The starting design was an antibody Fv directed at SycN, a type III secretion chaperone from Betaproteobacteria.

Target sequence: MSNGYADIALAEFCQRNRLPELRFDSQGLCHLLLDGDLPVTLRNVPQRQRVTVIVQVQPQLPDHPSRAWLEASLSAALNPMLDDQPGLGWHPEMGVVAYAHLDQSPDTAAQLETTLAQLAEWVRDWRETHAR

Starting design: VH: QVQLQQSDAELVKPGASVKISCKASGYNFTNSAMHWAKQKPEQGLEWIGYINPGNGETKYNEKFKGKATLTADKSSSTAYMQLNSLTSEDSAVYFCKRNSFDHWGQGTTLTVSS VL: DIQMTQSPASLSVSVGETVTITCRASENIFALLAWYQQKQGKSPQLLVYAASMLADGVPSRFSGSGSGTQYSLKINSLQSEDFGSYYCQHSLSRPETFGGGTRLEIK

The predicted pose of the binder on its target:
Amino acid sequence: MSNGYADIALAEFCQRNRLPELRFDSQGLCHLLLDGDLPVTLRNVPQRQRVTVIVQVQPQLPDHPSRAWLEASLSAALNPMLDDQPGLGWHPEMGVVAYAHLDQSPDTAAQLETTLAQLAEWVRDWRETHAR
Amino acid sequence: QVQLQQSDAELVKPGASVKISCKASGYNFTNSAMHWAKQKPEQGLEWIGYINPGNGETKYNEKFKGKATLTADKSSSTAYMQLNSLTSEDSAVYFCKRNSFDHWGQGTTLTVSS
Amino acid sequence: DIQMTQSPASLSVSVGETVTITCRASENIFALLAWYQQKQGKSPQLLVYAASMLADGVPSRFSGSGSGTQYSLKINSLQSEDFGSYYCQHSLSRPETFGGGTRLEIK
């Protein structure tokens, strides 16, 4: 079930960024790939009138994570509890992901763009220092 | 409080090498990549590359491969950039910066003079 | 490589005026854009990240906007401490590249 604001915001986001017309699928997901190497999933959460921006940090957990990796990842996982962004987590199909929630509003397309930019920078910084 | 303290200005002759240091404090040195940039007054800012101080991995702007070599010493929380085969085109201010975009070193002026 | 074209190169204005500086990317950068202020002889200081997010401690008279390939920095009610140079930078891909800069001078 799609939320009307989420569909409108996605359409505006595509126009603002000169992307092909993207849509949420039947599960409320929209996938895109920034610069060929940064997988992004947008999730429409109509029950909460929210869109979640999800960026893949890495496709798999480290086989033998370092203490530094564990401390960094567990610290980042607390961000939402501290009213910070992004959250960090693991999903069996998406891998290690960074995420942030957006409340739907008339400016959701601009918020999507800003939030995606923030997450992308965060993930690139992470990959440069914590990939393994 | 995050600080990046760079080494003093250098005056060198063409053909020489120089090693610029960047000492980090106020954060865990191995948790952030150290980036370097070059600034000439008339040409603005150029990104040189970064080093992962935890494992020594580097990535360079193709323009600076062979010119710059990035290293880091975890025990002293210090990153280094060595510049080789210096010419007058290497005269510039060089900055280190943490991969968060709000923390830059004070800059090191390099003058290559015949 | 992504090219950043910044304009104007210099601007002469008075305290209290409103200024807009623009930055054009050669391809879509998805708001992965920062603005820096640099005073003579000092290092750059972050003003705006993610195209529109004000860095901590930056006065609210600064604002960033834009999307796609077109971005702007606006300074309302210029203060004497705002004179200096301004740079945009994209962070979509490596190498990160900078605009050519805008020197903001007192009229």
């Amino acid at each position: 079930m799609s939320n009307g604001y989420a569909d409108i915001a996605l359409a505006e986001f595509c126009q603002r960024n000169r992307l092909p017309e993207l849509r949420f699928d039947s599960q409320g997901l929209c996938h895109l790939l920034l610069d060929g190497d940064l997988p992004v999933t947008l999730r429409n959460v109509p029950q909460r009138q929210r869109v979640t921006v999800i960026v893949q940090v890495q496709p798999q957990l480290p086989d033998h994570p370092s203490r530094a990796w564990l401390e960094a990842s567990l610290s980042a996982a607390l961000n939402p509890m501290l009213d910070d962004q992004p959250g960090l987590g693991w999903h069996p199909e998406m891998g290690v992901v960074a995420y942030a929630h957006l409340d739907q509003s008339p400016d959701t397309a601009a918020q999507l763009e800003t939030t995606l930019a923030q997450l992308a920078e965060w993930v690139r910084d992470w990959r440069e220092t914590h990939a393994r | 409080q995050v600080q990046l303290q760079q080494s003093d200005a250098e005056l060198v002759k063409p053909g020489a090498s120089v090693k610029i240091s960047c000492k980090a404090s106020g954060y865990n040195f191995t948790n952030s990549a150290m980036h370097w940039a070059k600034q000439k007054p008339e040409q603005g800012l150029e990104w040189i590359g970064y080093i992962n101080p935890g494992n020594g991995e580097t990535k360079y702007n193709e323009k600076f491969k062979g010119k710059a070599t990035l290293t880091a010493d975890k025990s002293s929380s210090t990153a280094y950039m060595q510049l080789n085969s210096l010419t007058s085109e290497d005269s510039a201010v060089y900055f280190c910066k943490r991969n968060s975009f709000d923390h830059w070193g004070q800059g090191t002026t390099l003058t290559v003079s015949s | 490589d992504i090219q950043m074209t910044q304009s104007p190169a210099s601007l002469s204005v008075s305290v209290g005026e409103t200024v807009t500086i623009t930055c054009r990317a050669s391809e879509n950068i998805f708001a992965l854009l920062a603005w820096y202020q640099q005073k003579q002889g000092k290092s750059p200081q972050l003003l705006v990240y993610a195209a529109s997010m004000l860095a901590d401690g930056v006065p609210s008279r600064f604002s960033g906007s834009g999307s796609g390939t077109q971005y702007s920095l606006k300074i309302n009610s210029l203060q004497s401490e705002d004179f200096g140079s301004y740079y945009c930078q994209h962070s979509l891909s490596r190498p990160e590249t900078f605009g050519g800069g805008t020197r903001l001078e007192i009229k």

All structures and outcomes described here were predicted computationally, and none was tested experimentally. Numbering is sequential along each chain. Antibody residues are marked heavy or light, and all others belong to the target.

The Fv sat along the target helix running from E113 to T129. At one end, heavy H35, Y50 and N52 surrounded target E128, which also formed a salt bridge with light R94. Near the middle, light S91 hydrogen-bonded to target E121, and light L32 rested on target A117, A120 and E121. Beside the helix, light F30 covered target N17, L19 and L34, and light L92 lay against target D35.

## Design 1: heavy S32

Heavy S32->W, in CDR-H1, was predicted to be deleterious. The serine had only grazed target T129, and with tryptophan the Fv could not be placed reliably. The large ring may have lacked room, though no contacts were available to confirm this. The starting design remained the parent sequence.

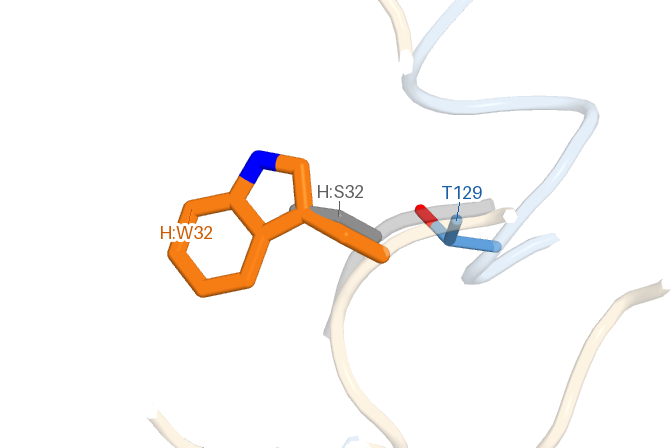
Heavy S32->W near target T129, with the old side chain gray, the new one orange and the target's residues blue. The close-ups each come from a single predicted structure, whose polar contacts are dashed; only those that persist from model to model count as bonds in the text.

## Design 2: heavy H35 and light F30

The pair heavy H35->N / light F30->L was predicted to be severely damaging. The histidine in CDR-H1 had hydrogen-bonded to target E128, and the phenylalanine in CDR-L1 had covered the partly hydrophobic patch of target N17, L19 and L34. No dependable binding mode emerged. Smaller side chains may have fallen short at either site, but their effects could not be separated.

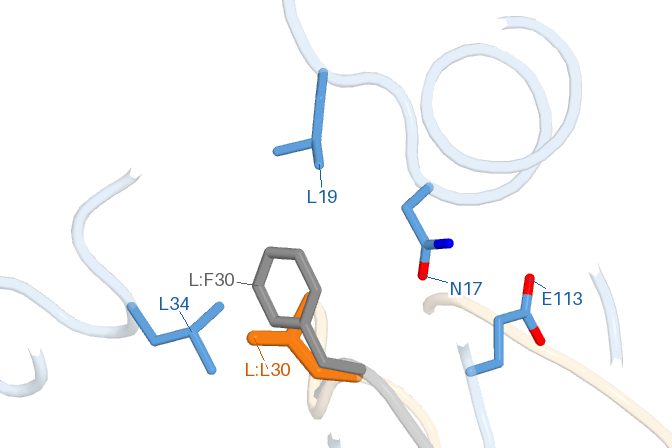
Light F30->L with target N17, L19, L34 and E113.

## Design 3: heavy N99

In CDR-H3, heavy N99->R was predicted to boost binding. The asparagine had simply leaned on target D125. Arginine kept that contact and formed salt bridges with target E121 and E128, so a long, positive side chain appeared to suit this acidic face of the helix. Heavy A33 and N52 gained packing around target E128, while heavy F101 lost its contact with target E121. This design became the parent sequence.

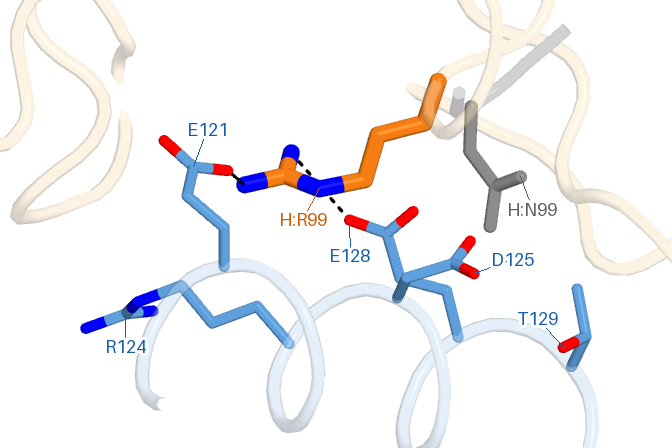
Heavy N99->R among target E121, R124, D125, E128 and T129.

## Design 4: light L32 and R94

Light L32->R / R94->P was predicted to diminish binding. The new CDR-L1 arginine paired with target D35 and still touched A117, but gave up the leucine's packing on target A120 and E121. Proline in CDR-L3 removed a salt bridge to target E128. The Fv shifted, and heavy H35 also lost its hydrogen bond to that glutamate. The new charge pair probably could not offset the looser hold on target E128.

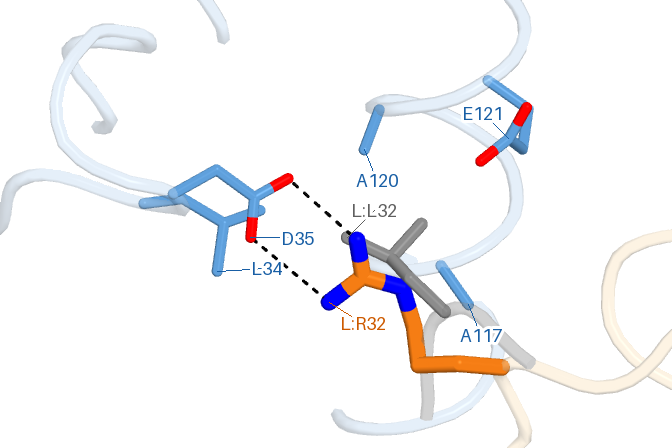
Light L32->R with target L34, D35, A117, A120 and E121.

## Design 5: heavy S32 and Y50

Together, heavy S32->T / Y50->R were predicted to be strongly deleterious. The serine had been at the fringe of target D125 and T129, while the CDR-H2 tyrosine had packed against target E128. Arginine might seem a natural partner for that glutamate, yet the complex had no trustworthy arrangement. Losing the aromatic wall or crowding CDR-H1 with a branched residue could each have contributed.

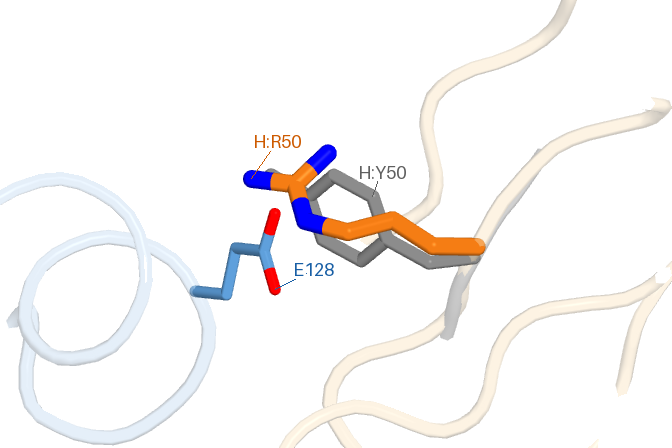
Heavy Y50->R beside target E128, with the variant laid onto the earlier design's pose.

## Design 6: heavy N31 and light L32

Heavy N31->S / light L32->V was predicted to be highly beneficial. In CDR-H1, serine skimmed target T129 and H130 much as asparagine had. Valine kept the packing on target A117 and E121 but no longer reached A120. Heavy R99 lost its packing and salt bridge with target E128, and light E96 was no longer close to that like charge.

These contacts did not explain so large a gain. A compact hydrophobic residue may have seated better against the helix, but neither replacement was tested alone. Both entered the parent sequence.

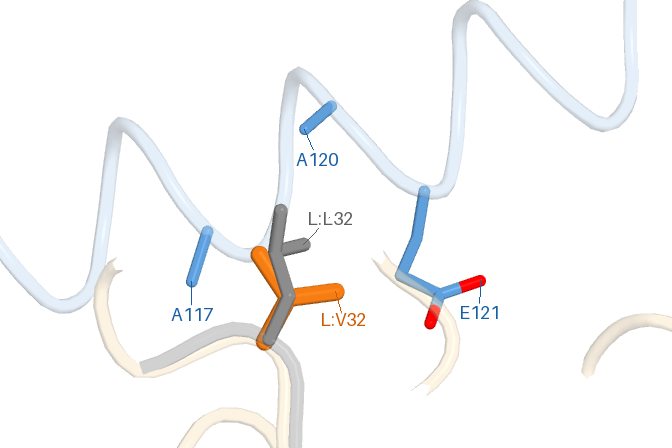
Light L32->V against target A117, A120 and E121.

## Design 7: heavy F101 and D102

The CDR-H3 replacements heavy F101->N / D102->G were predicted to be advantageous. Neither old residue had held a stable target contact in the parent sequence. Asparagine now hydrogen-bonded to target E121, while glycine stayed out of contact. Heavy R99 gained a salt bridge to target D125, and heavy S31 a backbone hydrogen bond to target T129. Adding a donor and removing a negative charge both plausibly suited the acidic helix, and the pair was carried forward.

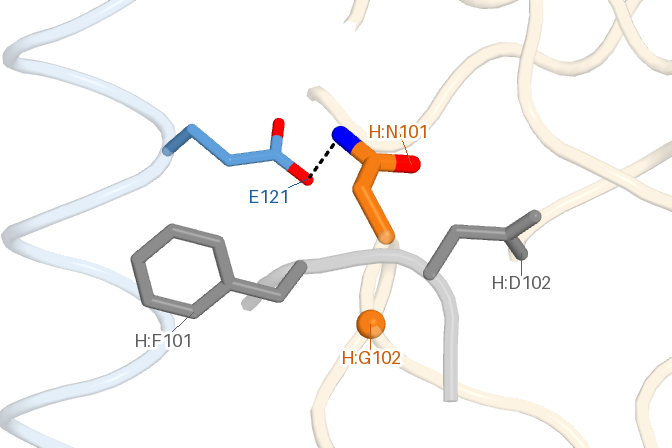
Heavy F101->N / D102->G near target E121, with the old binder laid onto the new pose.

## Design 8: light N28 and L92

With light N28->S / L92->N, binding was predicted to diminish. Serine in CDR-L1 kept the hydrogen bond to the backbone of target N17 but lost the side-chain bond and packing. In CDR-L3, asparagine exchanged leucine's packing on target D35 for a hydrogen bond. Heavy S100 also lost its hydrogen bond to target E121. The new polar contact apparently did not repay these losses.

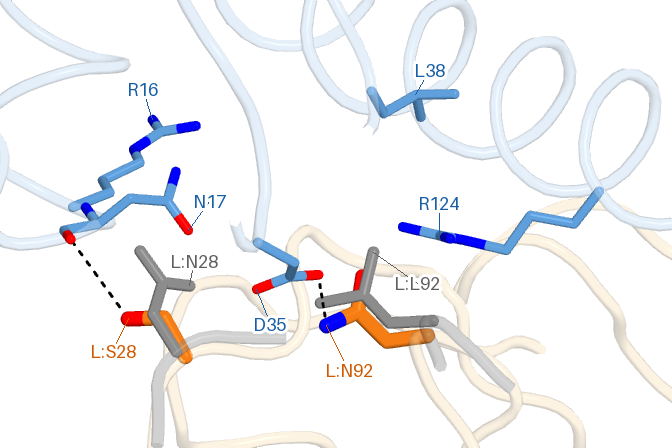
Light N28->S / L92->N with target R16, N17, D35, L38 and R124.

## Design 9: light S52 and R94

Light S52->D / R94->I was predicted to be damaging. Aspartate in CDR-L2 turned a glancing contact with target T114 into a hydrogen bond. Isoleucine removed the arginine's like-charge approach to target R124, but also its salt bridge to target E128. Light E27 and E96 now lay near target D35 and E128, respectively. Making the Fv more negative probably worked against it on this acidic surface.

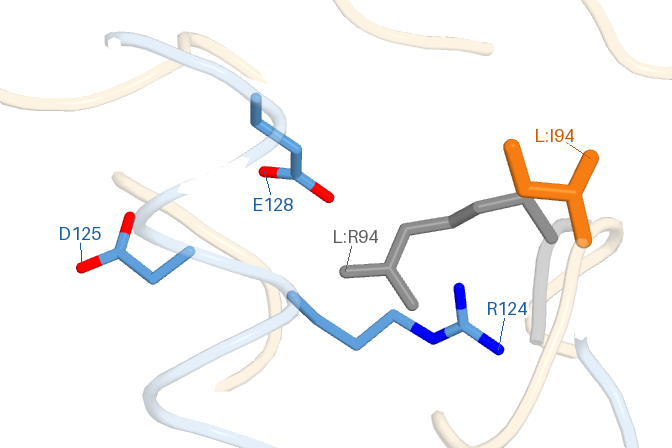
Light R94->I near target R124, D125 and E128.

## Design 10: light N28 and L92

Light N28->S / L92->K was predicted to diminish binding sharply. Serine again lacked the hydrogen bond to the side chain of target N17. Lysine packed against target D35 and formed a salt bridge with it, while heavy S100 again let go of target E121. The contacts did not account for the size of the drop. Since design 8 shared the serine, lysine seemed less suitable than asparagine at light 92, despite its complementary charge.

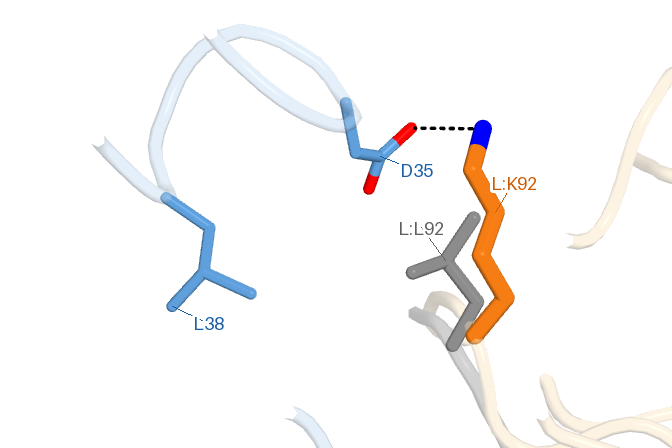
Light L92->K beside target D35 and L38.

## Design 11: heavy Y50 and light S91

A deleterious effect was predicted for heavy Y50->F / light S91->M. Phenylalanine preserved the ring's packing on target E128. Methionine in CDR-L3 only brushed target E121 and R124, and the hydrogen bonds to that glutamate from light S91 and heavy S100 disappeared. Light E96 also came near target E128. The lost hydrogen bonds were the likelier cause, although a role for the tyrosine hydroxyl could not be excluded.

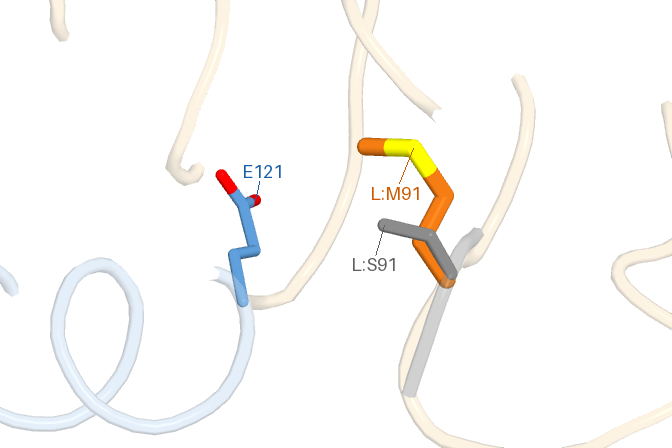
Light S91->M next to target E121.

## Design 12: light Y49 and A50

The neighbouring replacements light Y49->F / A50->Q were predicted to be damaging. Without its hydroxyl, the framework ring no longer held against target Q118. Glutamine in CDR-L2 packed against target A117 and Q118, which alanine had scarcely reached. Elsewhere, heavy E57 gained a salt bridge to target R132, and heavy S31 lost its bond to target T129. This mix of gains and losses offered no clear explanation.

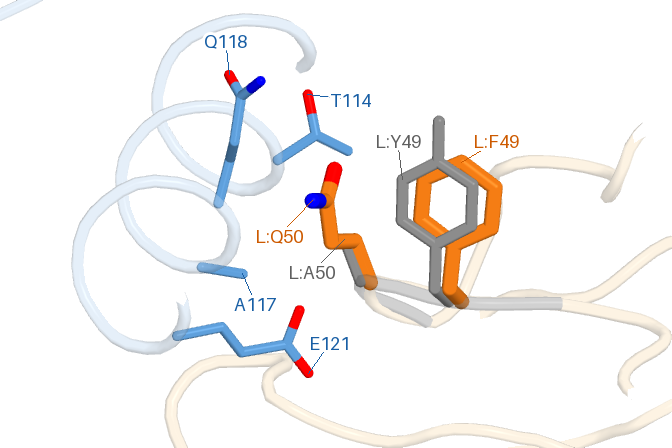
Light Y49->F / A50->Q with target T114, A117, Q118 and E121.

## Design 13: heavy S31 and light L92

Heavy S31->N / light L92->Y was predicted to be neutral. The restored asparagine made the same backbone hydrogen bond to target T129 as serine. Tyrosine kept leucine's contacts, reached target L34 and hydrogen-bonded to the backbone of target D35, without net benefit. The result hinted that valine had mattered more in design 6, though opposing effects could have cancelled here. The parent sequence was unchanged.

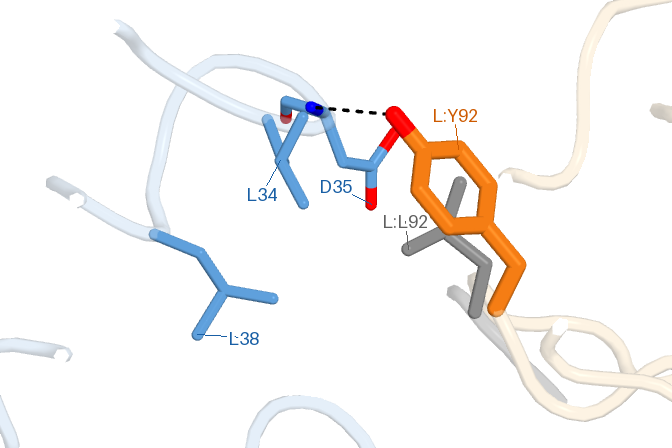
Light L92->Y with target L34, D35 and L38.

## Design 14: light V32

On its own, light V32->S was predicted to be deleterious. Valine had sat against the methyl group of target A117, whereas serine hardly met it. This suggested that the position needed enough nonpolar bulk to reach the helix, and valine was retained.

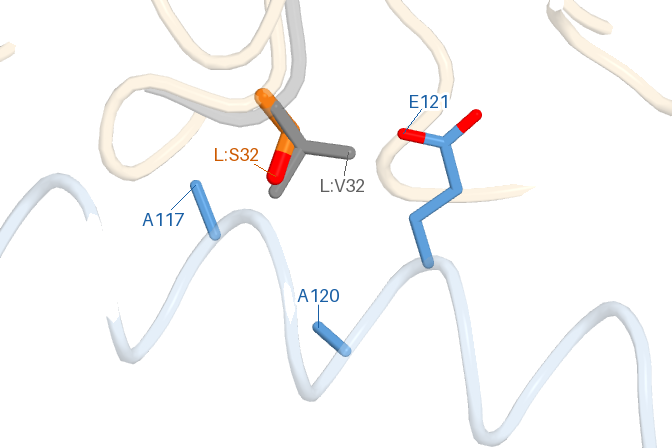
Light V32->S facing target A117, A120 and E121.

## The resulting design and its interface

Design 7 was the best overall, with a confidently modelled interface and much better predicted binding than the start. It carried heavy N31->S / N99->R / F101->N / D102->G and light L32->V.

Final sequence: VH: QVQLQQSDAELVKPGASVKISCKASGYNFTSSAMHWAKQKPEQGLEWIGYINPGNGETKYNEKFKGKATLTADKSSSTAYMQLNSLTSEDSAVYFCKRRSNGHWGQGTTLTVSS VL: DIQMTQSPASLSVSVGETVTITCRASENIFAVLAWYQQKQGKSPQLLVYAASMLADGVPSRFSGSGSGTQYSLKINSLQSEDFGSYYCQHSLSRPETFGGGTRLEIK

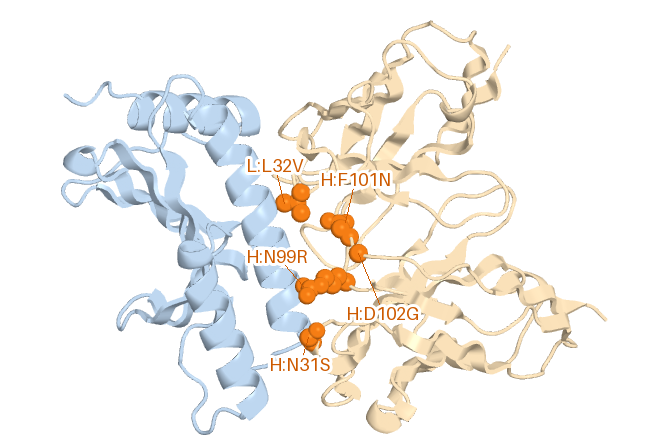
The whole final complex, with the target pale blue, the binder pale orange and side chains that differ from the start as orange spheres.

The predictions favored positive charges and hydrogen-bond donors along the target's acidic helix. Heavy R99 paired with target D125 and light R94 with target E128, while the small polar residues heavy S100, heavy N101 and light S91 bonded to target E121. Heavy H35, heavy N52 and an aromatic ring at heavy 50 enclosed target E128.

Elsewhere, the favored design had a compact hydrophobic residue at light 32 over target A117, and phenylalanine at light 30 across target F13, N17, L19 and L34. It kept light N28 on target N17 and light Y49 on target Q118. Leucine or tyrosine appeared acceptable at light 92.

The predictions argued against tryptophan at heavy 32 and serine at light 32. Less directly, because those replacements came in pairs, they disfavored removing the aromatic rings at light 30 and heavy 50, the hydroxyl at light 91 or the charge at light 94. Positive charge was not favored everywhere: both designs that added a salt bridge to target D35 were predicted to bind less well.